Client: A phenylalanine stands out on one helix of my target, a HEPN domain-containing protein, and my minibinder is modelled lying across it.

The target is: MRAVNWYIKQGQLAKDNSYKNLANKFLQKARQNLITMSILSELNDNKKARNLLKTPKNYDSNEWVVITGYYAMYTAAISLLAKIGYRSKNHTATLCVLEEFFVKKKILDEDILMLLKSAMFHKEEIEKLSDARHKREIAQYSITKQTTKTIAEKIKKDAYAFIDKCEEIIEND

The starting binder is: SLERVFELMDRLREADSEPEAIRILFEGISAARDWAFEAYDESEGDDRADRRIKYARDGLVPLLYEIAFERVEELRAAQ

Folding the sequences together gives this model.
């Protein structure tokens, strides 16, 4: 991992003390995205909810569960950076700050950070699959549908765990 | 490791059912992700990690899906 100063010199990371005031706002946004994810996930399995909302029988929200779960987790990561006055432009700079100032200082476990890394990877995977589907490059919709469901179930669990830890860190200072 | 990803590709080519193929496919995707992230633990491994992530995302994962699609077609033709 490159040093924090390298990312600052590249313009990918900035130290900005005014950002500290935004940490709780970012955490609240992360919780809002988590609620959206939960609603979409519930719509897959709850017959009463599907009937009430007149959801088409073939509607499957698992792709959006992955995407909104990722956004929830990434926004919570941004709240941690904001707490210590960092603003980031990309995933790699964000991970660098989390490793240097949270994992190395034993505030955040590497296993918890892996949940975020996994979400970043799978969000990219799902978007590529969606683009290929639109271009009719994928011949086996059942395989991609089942894989997306498996990823969505993982992201849902991971998003709650990651955001709960981020909230703990922010509230305990 | 990268070796584990290729071993899973071989197992995927020989899966006995569609549910087994899906399980091996997800395991392969996870192994490719883990291999890519191993470089972050190395001193000055950031550029290598970025290259591994791109290789996994753009090469290994699409190849795993291709193998799964072909195997499922074989299994369906044998019914």
């Amino acid at each position: 991992m490159r040093a924090v100063n390298w990312y600052i010199k590249q313009g990918q990371l900035a130290k900005d003390n005014s950002y500290k005031n935004l940490a709780n706002k970012f955490l609240q946004k992360a919780r809002q995205n988590l609620i959206t994810m939960s609603i979409l996930s519930e719509l897959n399995d709850n017959k009463k909810a599907r009937n009430l909302l007149k959801t088409p029988k073939n509607y499957d929200s698992n792709e959006w569960v992955v995407i909104t779960g990722y956004y929830a987790m990434y926004t919570a990561a941004i709240s941690l950076l904001a707490k210590i006055g960092y603003r980031s432009k990309n995933h790699t700079a964000t991970l660098c700050v989390l490793e240097e100032f949270f994992v190395k200082k034993k505030i955040l476990d590497e296993d918890i950070l892996m949940l975020l890394k996994s979400a970043m990877f799978h969000k990219e995977e799902i978007e590529k699959l969606s683009d290929a589907r639109h271009k009719r490059e994928i011949a086996q919709y059942s395989i991609t549908k089942q894989t997306t469901k498996t990823i969505a179930e993982k992201i849902k669990k991971d998003a709650y765990a990651f955001i709960d830890k981020c909230e703990e860190i922010i509230e305990n200072d | 490791s990268l070796e584990r990803v290729f071993e899973l590709m071989d197992r995927l080519r020989e899966a006995d059912s569609e549910p087994e193929a899906i399980r091996i496919l997800f395991e392969g995707i996870s192994a490719a992700r883990d291999w890519a992230f191993e470089a972050y633990d190395e001193s000055e491994g950031d550029d290598r990690a970025d290259r591994r992530i791109k290789y996994a995302r753009d090469g290994l994962v699409p190849l795993l899906y291709e193998i799964a699609f072909e195997r499922v077609e074989e299994l369906r033709a044998a019914q």

How are substitutions judged?

Consultant: Structures and outcomes are computed rather than measured, with each effect inferred by comparing predicted interfaces.

Client: What does L25V do in the binder's second helix?

Consultant: It is predicted to bind more tightly and becomes the working design. Leu25 only grazes the target's Ile143 and Thr147, whereas valine rests against Thr147. Binder Ile22 also reaches that threonine, so the shorter side chain may let the helix settle closer.

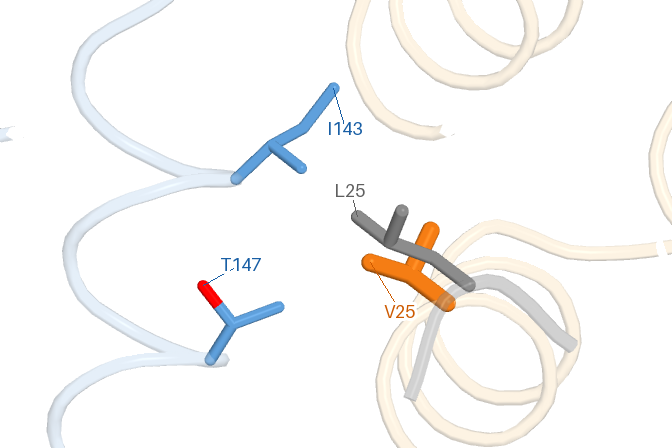
L25V beside target Ile143 and Thr147, with the old side chain gray, the new one orange and target residues blue. Here and below, any dashes link polar atoms that lie close in one sampled model; the text follows the consensus of the predictions, so the two can differ.

Client: And A56L, in the third helix?

Consultant: The modelled interface deteriorates sharply. Ala56 sits against that prominent phenylalanine, target Phe121, and with leucine the binder has no reliable placement. There is probably little room for more than a methyl group.

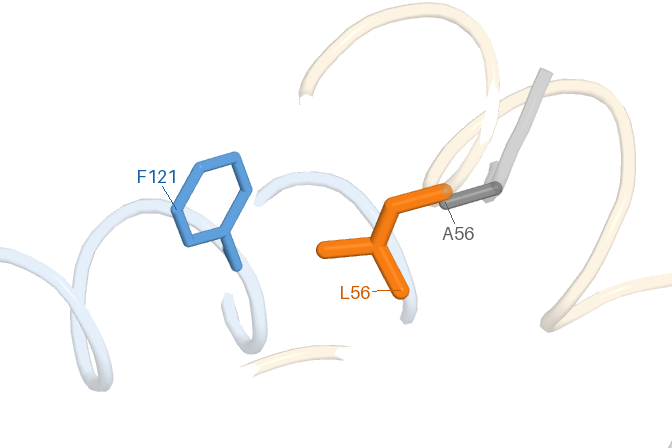
A56L beside target Phe121.

Client: What about E18Q, in the second helix?

Consultant: Predicted binding is essentially unchanged, so Glu18 stays. Its hydrogen bond to target Ser142 gives way to glutamine's light contact with Ser142 and Ile143, suggesting that neither the bond nor the charge is essential.

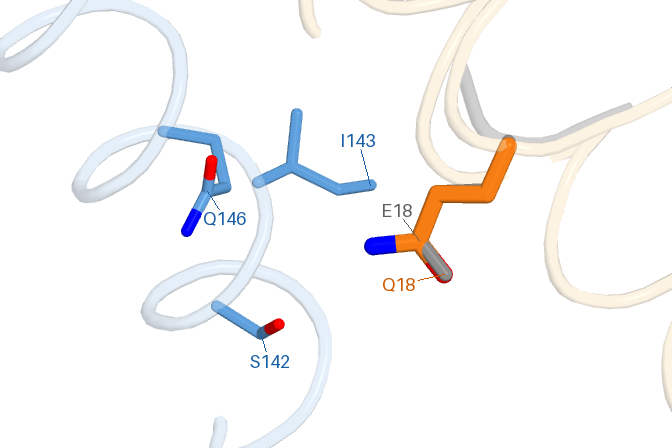
E18Q with target Ser142, Ile143 and Gln146.

Client: How does V72G fare in the third helix?

Consultant: The modelled interface holds level, and Val72 is retained. Glycine gives up the packing against target Ile143, but binder Glu18 now meets that residue and binder Glu66 pairs with target Arg136, perhaps compensating.

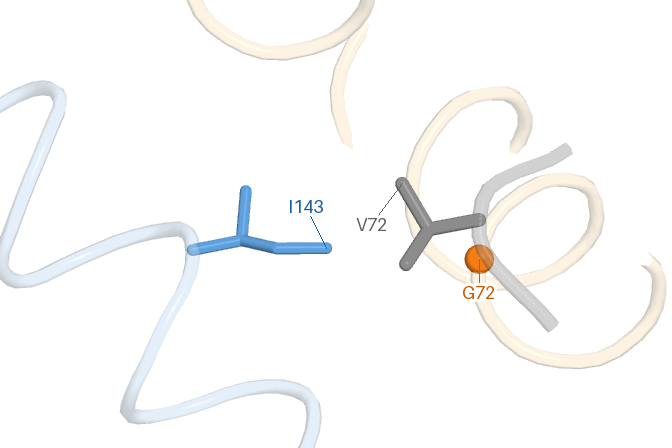
V72G beside target Ile143.

Client: Suppose the third helix takes A56Y and P62Q together?

Consultant: This variant is predicted to bind far more weakly, with no dependable docking arrangement. Tyrosine may crowd target Phe121, as suspected for leucine. However, replacing Pro62, which brushes target Lys128, could alter the helix's shape, so neither substitution can be blamed alone.

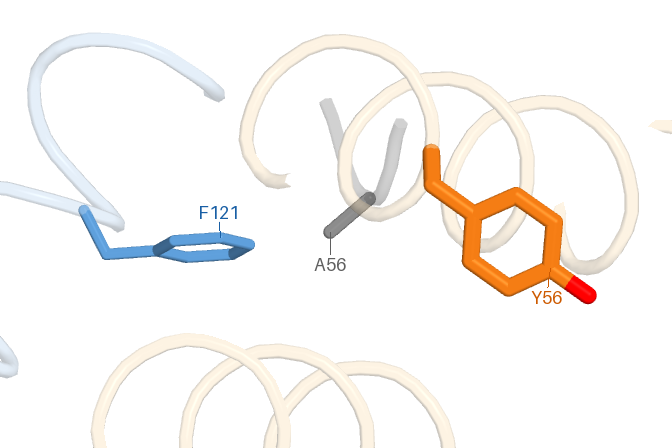
A56Y beside target Phe121, with the variant laid onto the earlier design's pose.

Client: What happens with Y65F, on the same helix?

Consultant: Predicted binding weakens greatly. Tyr65 lies among the target's Leu129, Ile143, Thr144 and Thr147, hydrogen bonding to the last. Phenylalanine keeps the ring, yet the binder cannot be placed with confidence, which points to the hydroxyl as an anchor.

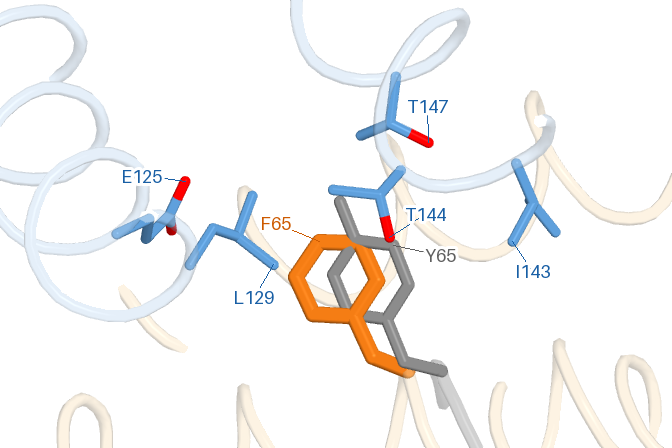
Y65F among target Glu125, Leu129, Ile143, Thr144 and Thr147.

Client: And D58N, earlier in that helix?

Consultant: It makes little difference to predicted binding and is not adopted. The salt bridge from Asp58 to target Lys128 becomes a hydrogen bond, so a neutral polar partner seems adequate.

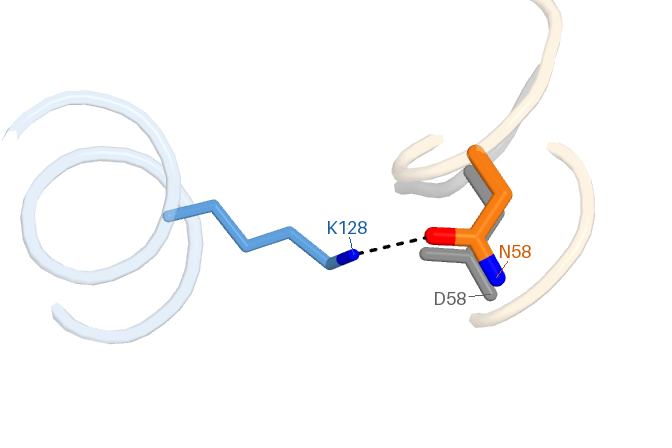
D58N beside target Lys128.

Client: R33E reverses a charge in the second helix. What follows?

Consultant: The modelled interface comes out about even, and Arg33 remains. Glutamate keeps the packing against target Met114, Ser118 and Phe121, plus the hydrogen bond to Ser118. It removes a positive charge near target Lys154 but loses the bond to His122, and these effects may cancel.

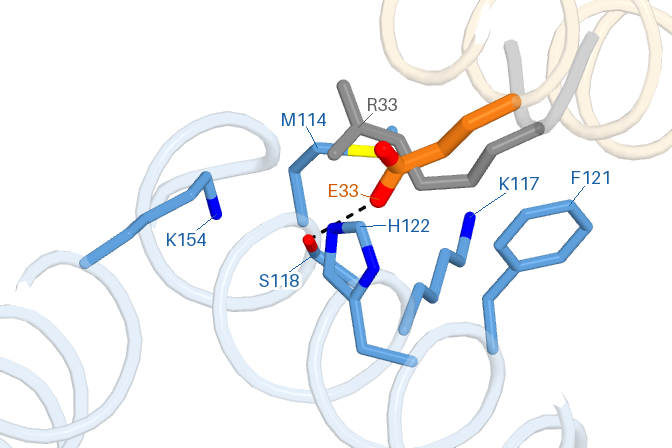
R33E with target Met114, Ser118, Phe121, His122 and Lys154.

Client: What about F26I in the second helix with R51G in the third?

Consultant: The pair is predicted to bind much more tightly, and both enter the working design. Phe26 contacts the target's Thr150, Ile151 and Lys154, while isoleucine lies against Thr147 and Thr150, where a compact branched group may fit better. Position 51 has no persistent target contact before or after, but could act through the binder's fold, so the credit cannot be divided.

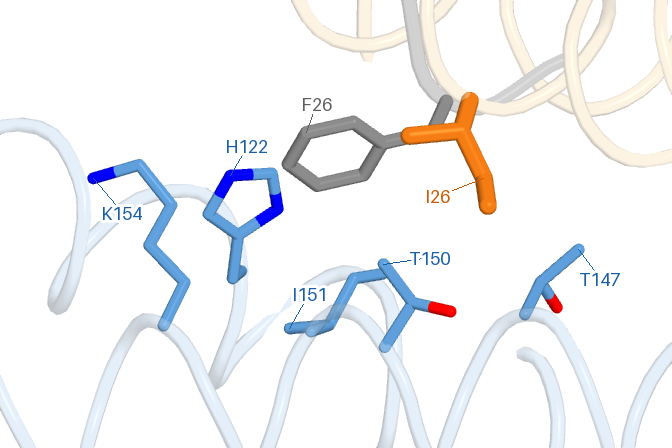
F26I with target Thr147, Thr150, Ile151 and Lys154.

Client: How does I29R do, in the second helix?

Consultant: The modelled interface deteriorates badly. Ile29 only skims target Phe121, His122 and Glu125. Arginine adds a salt bridge to Glu125, a hydrogen bond to Thr150 and packing against His122 and Ile151. Meanwhile, binder Ile26 loses target Thr147, and binder Tyr65 and Phe69 lose target Thr144. The long side chain may win its contacts by unseating its neighbours.

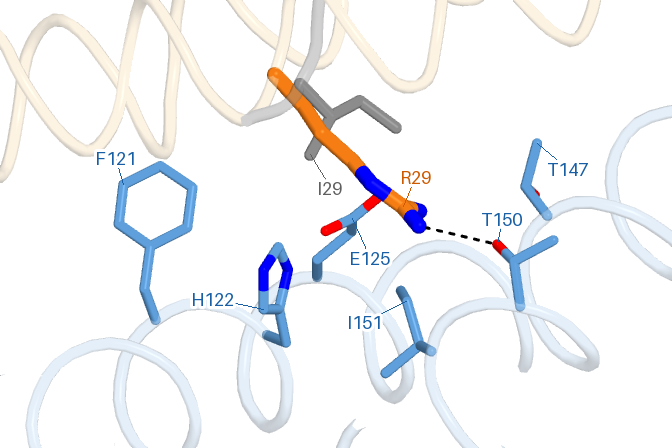
I29R with target Phe121, His122, Glu125, Thr150 and Ile151.

Client: Back at position 18, what does E18G do?

Consultant: It is predicted to bind more weakly. Target Ser142 loses its hydrogen bonds to both Glu18 and Arg76 of the binder. Since glutamine is tolerated in the earlier design, the cost may come from having no side chain, or from glycine loosening the helix.

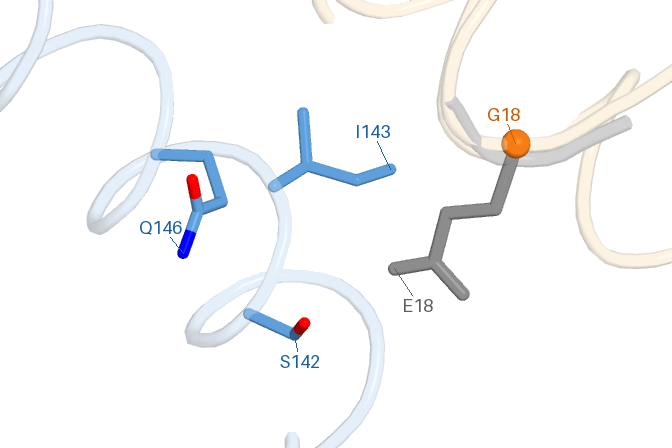
E18G with target Ser142, Ile143 and Gln146.

Client: And R76F, near the end of the third helix?

Consultant: Much weaker binding is predicted. Arginine's hydrogen bond to target Ser142 disappears, and the ring scarcely reaches target Ala139. This edge seems to suit a flexible polar side chain better than an aromatic one.

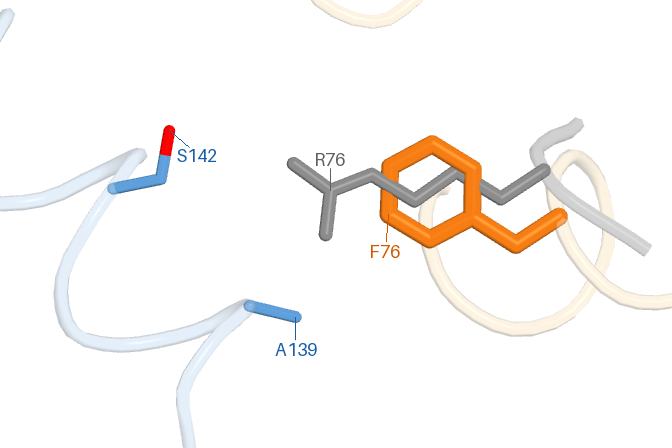
R76F beside target Ala139 and Ser142.

Client: What comes of Y40D, in the second helix?

Consultant: The modelled interface deteriorates severely. Tyr40 leans on target Met1. Aspartate trades that for a salt bridge with target Lys117, but also approaches the negative Glu110. Lost packing and repulsion plausibly outweigh the new pairing.

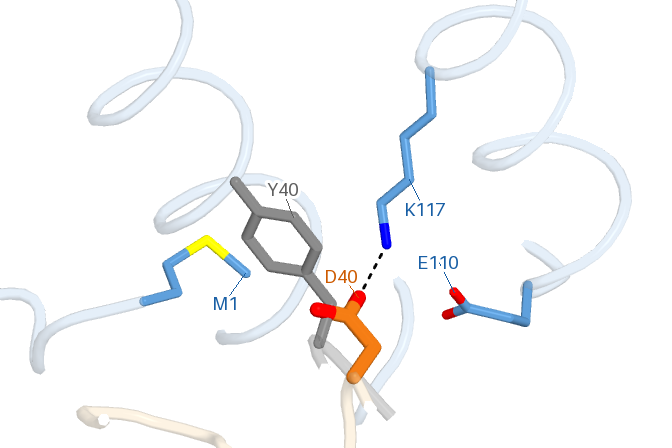
Y40D with target Met1, Glu110 and Lys117.

Client: How about I22L, on that same helix?

Consultant: This variant is predicted to bind far more weakly. Leucine keeps the contact with target Gln146 and adds Ile143, while binder Arg76 loses its bond to target Ser142. These small shifts do not explain so large an effect.

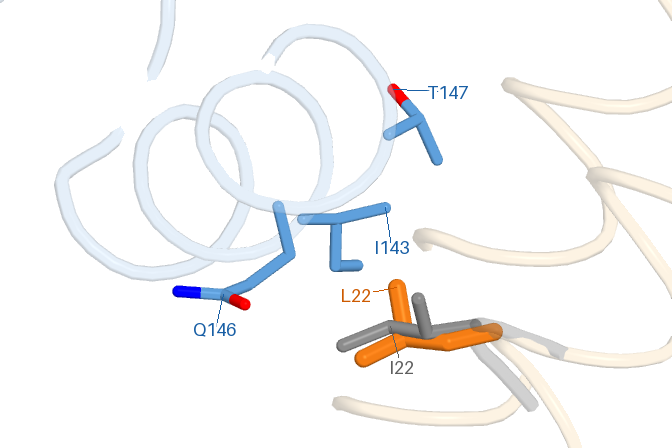
I22L with target Ile143, Gln146 and Thr147.

Client: What does Y65F do now that Ile26 and Gly51 are present?

Consultant: Again the modelled interface deteriorates greatly. Tyr65 still hydrogen bonds to target Thr147 in the working design, and without the hydroxyl no trustworthy pose emerges. Seeing this in two backgrounds strengthens the case for that group.

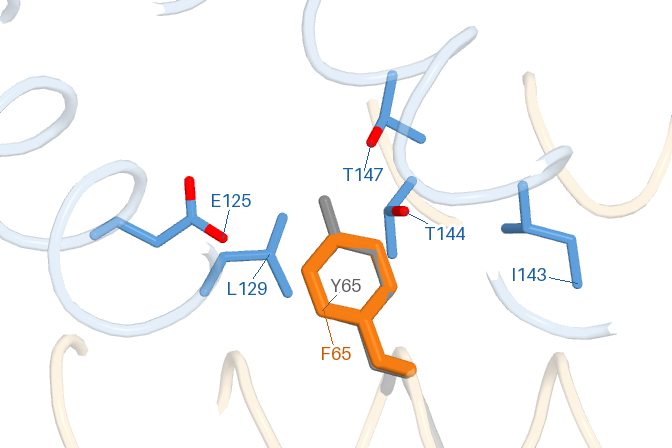
Y65F laid onto the earlier design's pose, among target Glu125, Leu129, Ile143, Thr144 and Thr147.

Client: And I29V, in the second helix?

Consultant: The modelled interface improves, and valine is carried forward. It packs against target Glu125, which isoleucine only skims. Binder Ile22, Phe37 and Tyr65 gain contacts with target Ile143, Phe121 and Glu125 respectively. Together with the arginine result, this suggests that less bulk here lets the surfaces close. Binder Arg76 loses its bond to target Ser142 here too, so that bond appears dispensable.

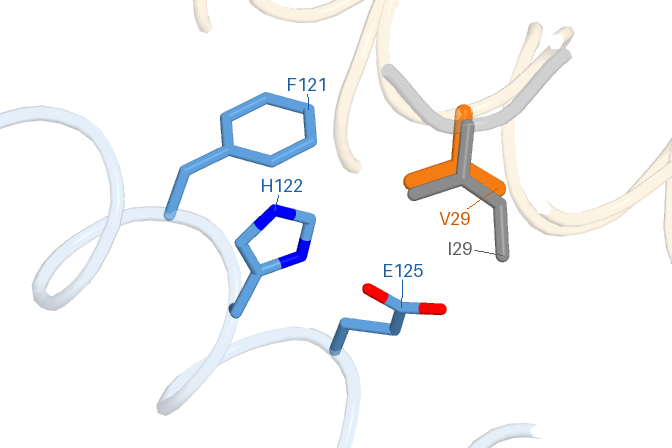
I29V with target Phe121, His122 and Glu125.

Client: Which design comes out best overall?

Consultant: The one carrying L25V, F26I, I29V and R51G. Its interface is confidently modelled, and it is predicted to bind much more tightly than the start.

Its sequence is: SLERVFELMDRLREADSEPEAIRIVIEGVSAARDWAFEAYDESEGDDRADGRIKYARDGLVPLLYEIAFERVEELRAAQ

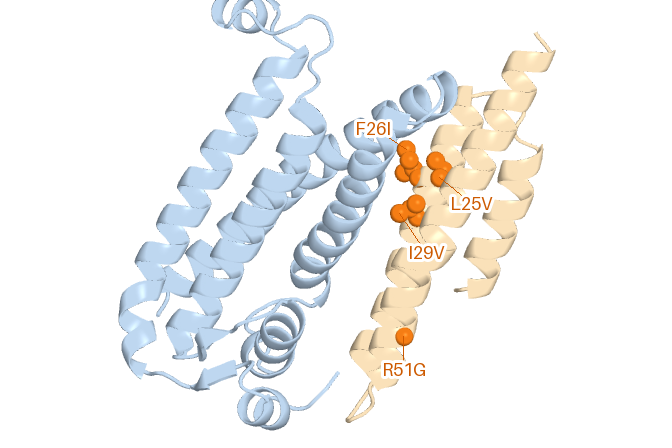
The final complex, with the target pale blue, the binder pale orange and side chains that differ from the start as orange spheres.

Client: So what does this target want from a binder?

Consultant: The predictions favor two helices fitted closely around two patches. At target Phe121, the binder supplies a small Ala56 alongside Arg33, Phe37 and Val61. Around target Ile143, Thr144 and Thr147, it supplies Phe69 and Tyr65, whose hydroxyl bonds to target Glu125 and Thr147 in the final model.

Along the binder's second helix, the preference is for compact, beta-branched side chains: Ile22, Val25, Val29 and Ile26, the last supported only in combination with Gly51. At the edges, the predictions favor keeping Tyr40, Arg76 and a polar side chain at 18, while positions 33, 58 and 72 tolerate the substitutions tried. They disfavor bulk at 56, arginine at 29, aspartate at 40, leucine at 22, glycine at 18 and phenylalanine at 65 or 76. A new salt bridge appears to be a poor trade here when it costs existing packing.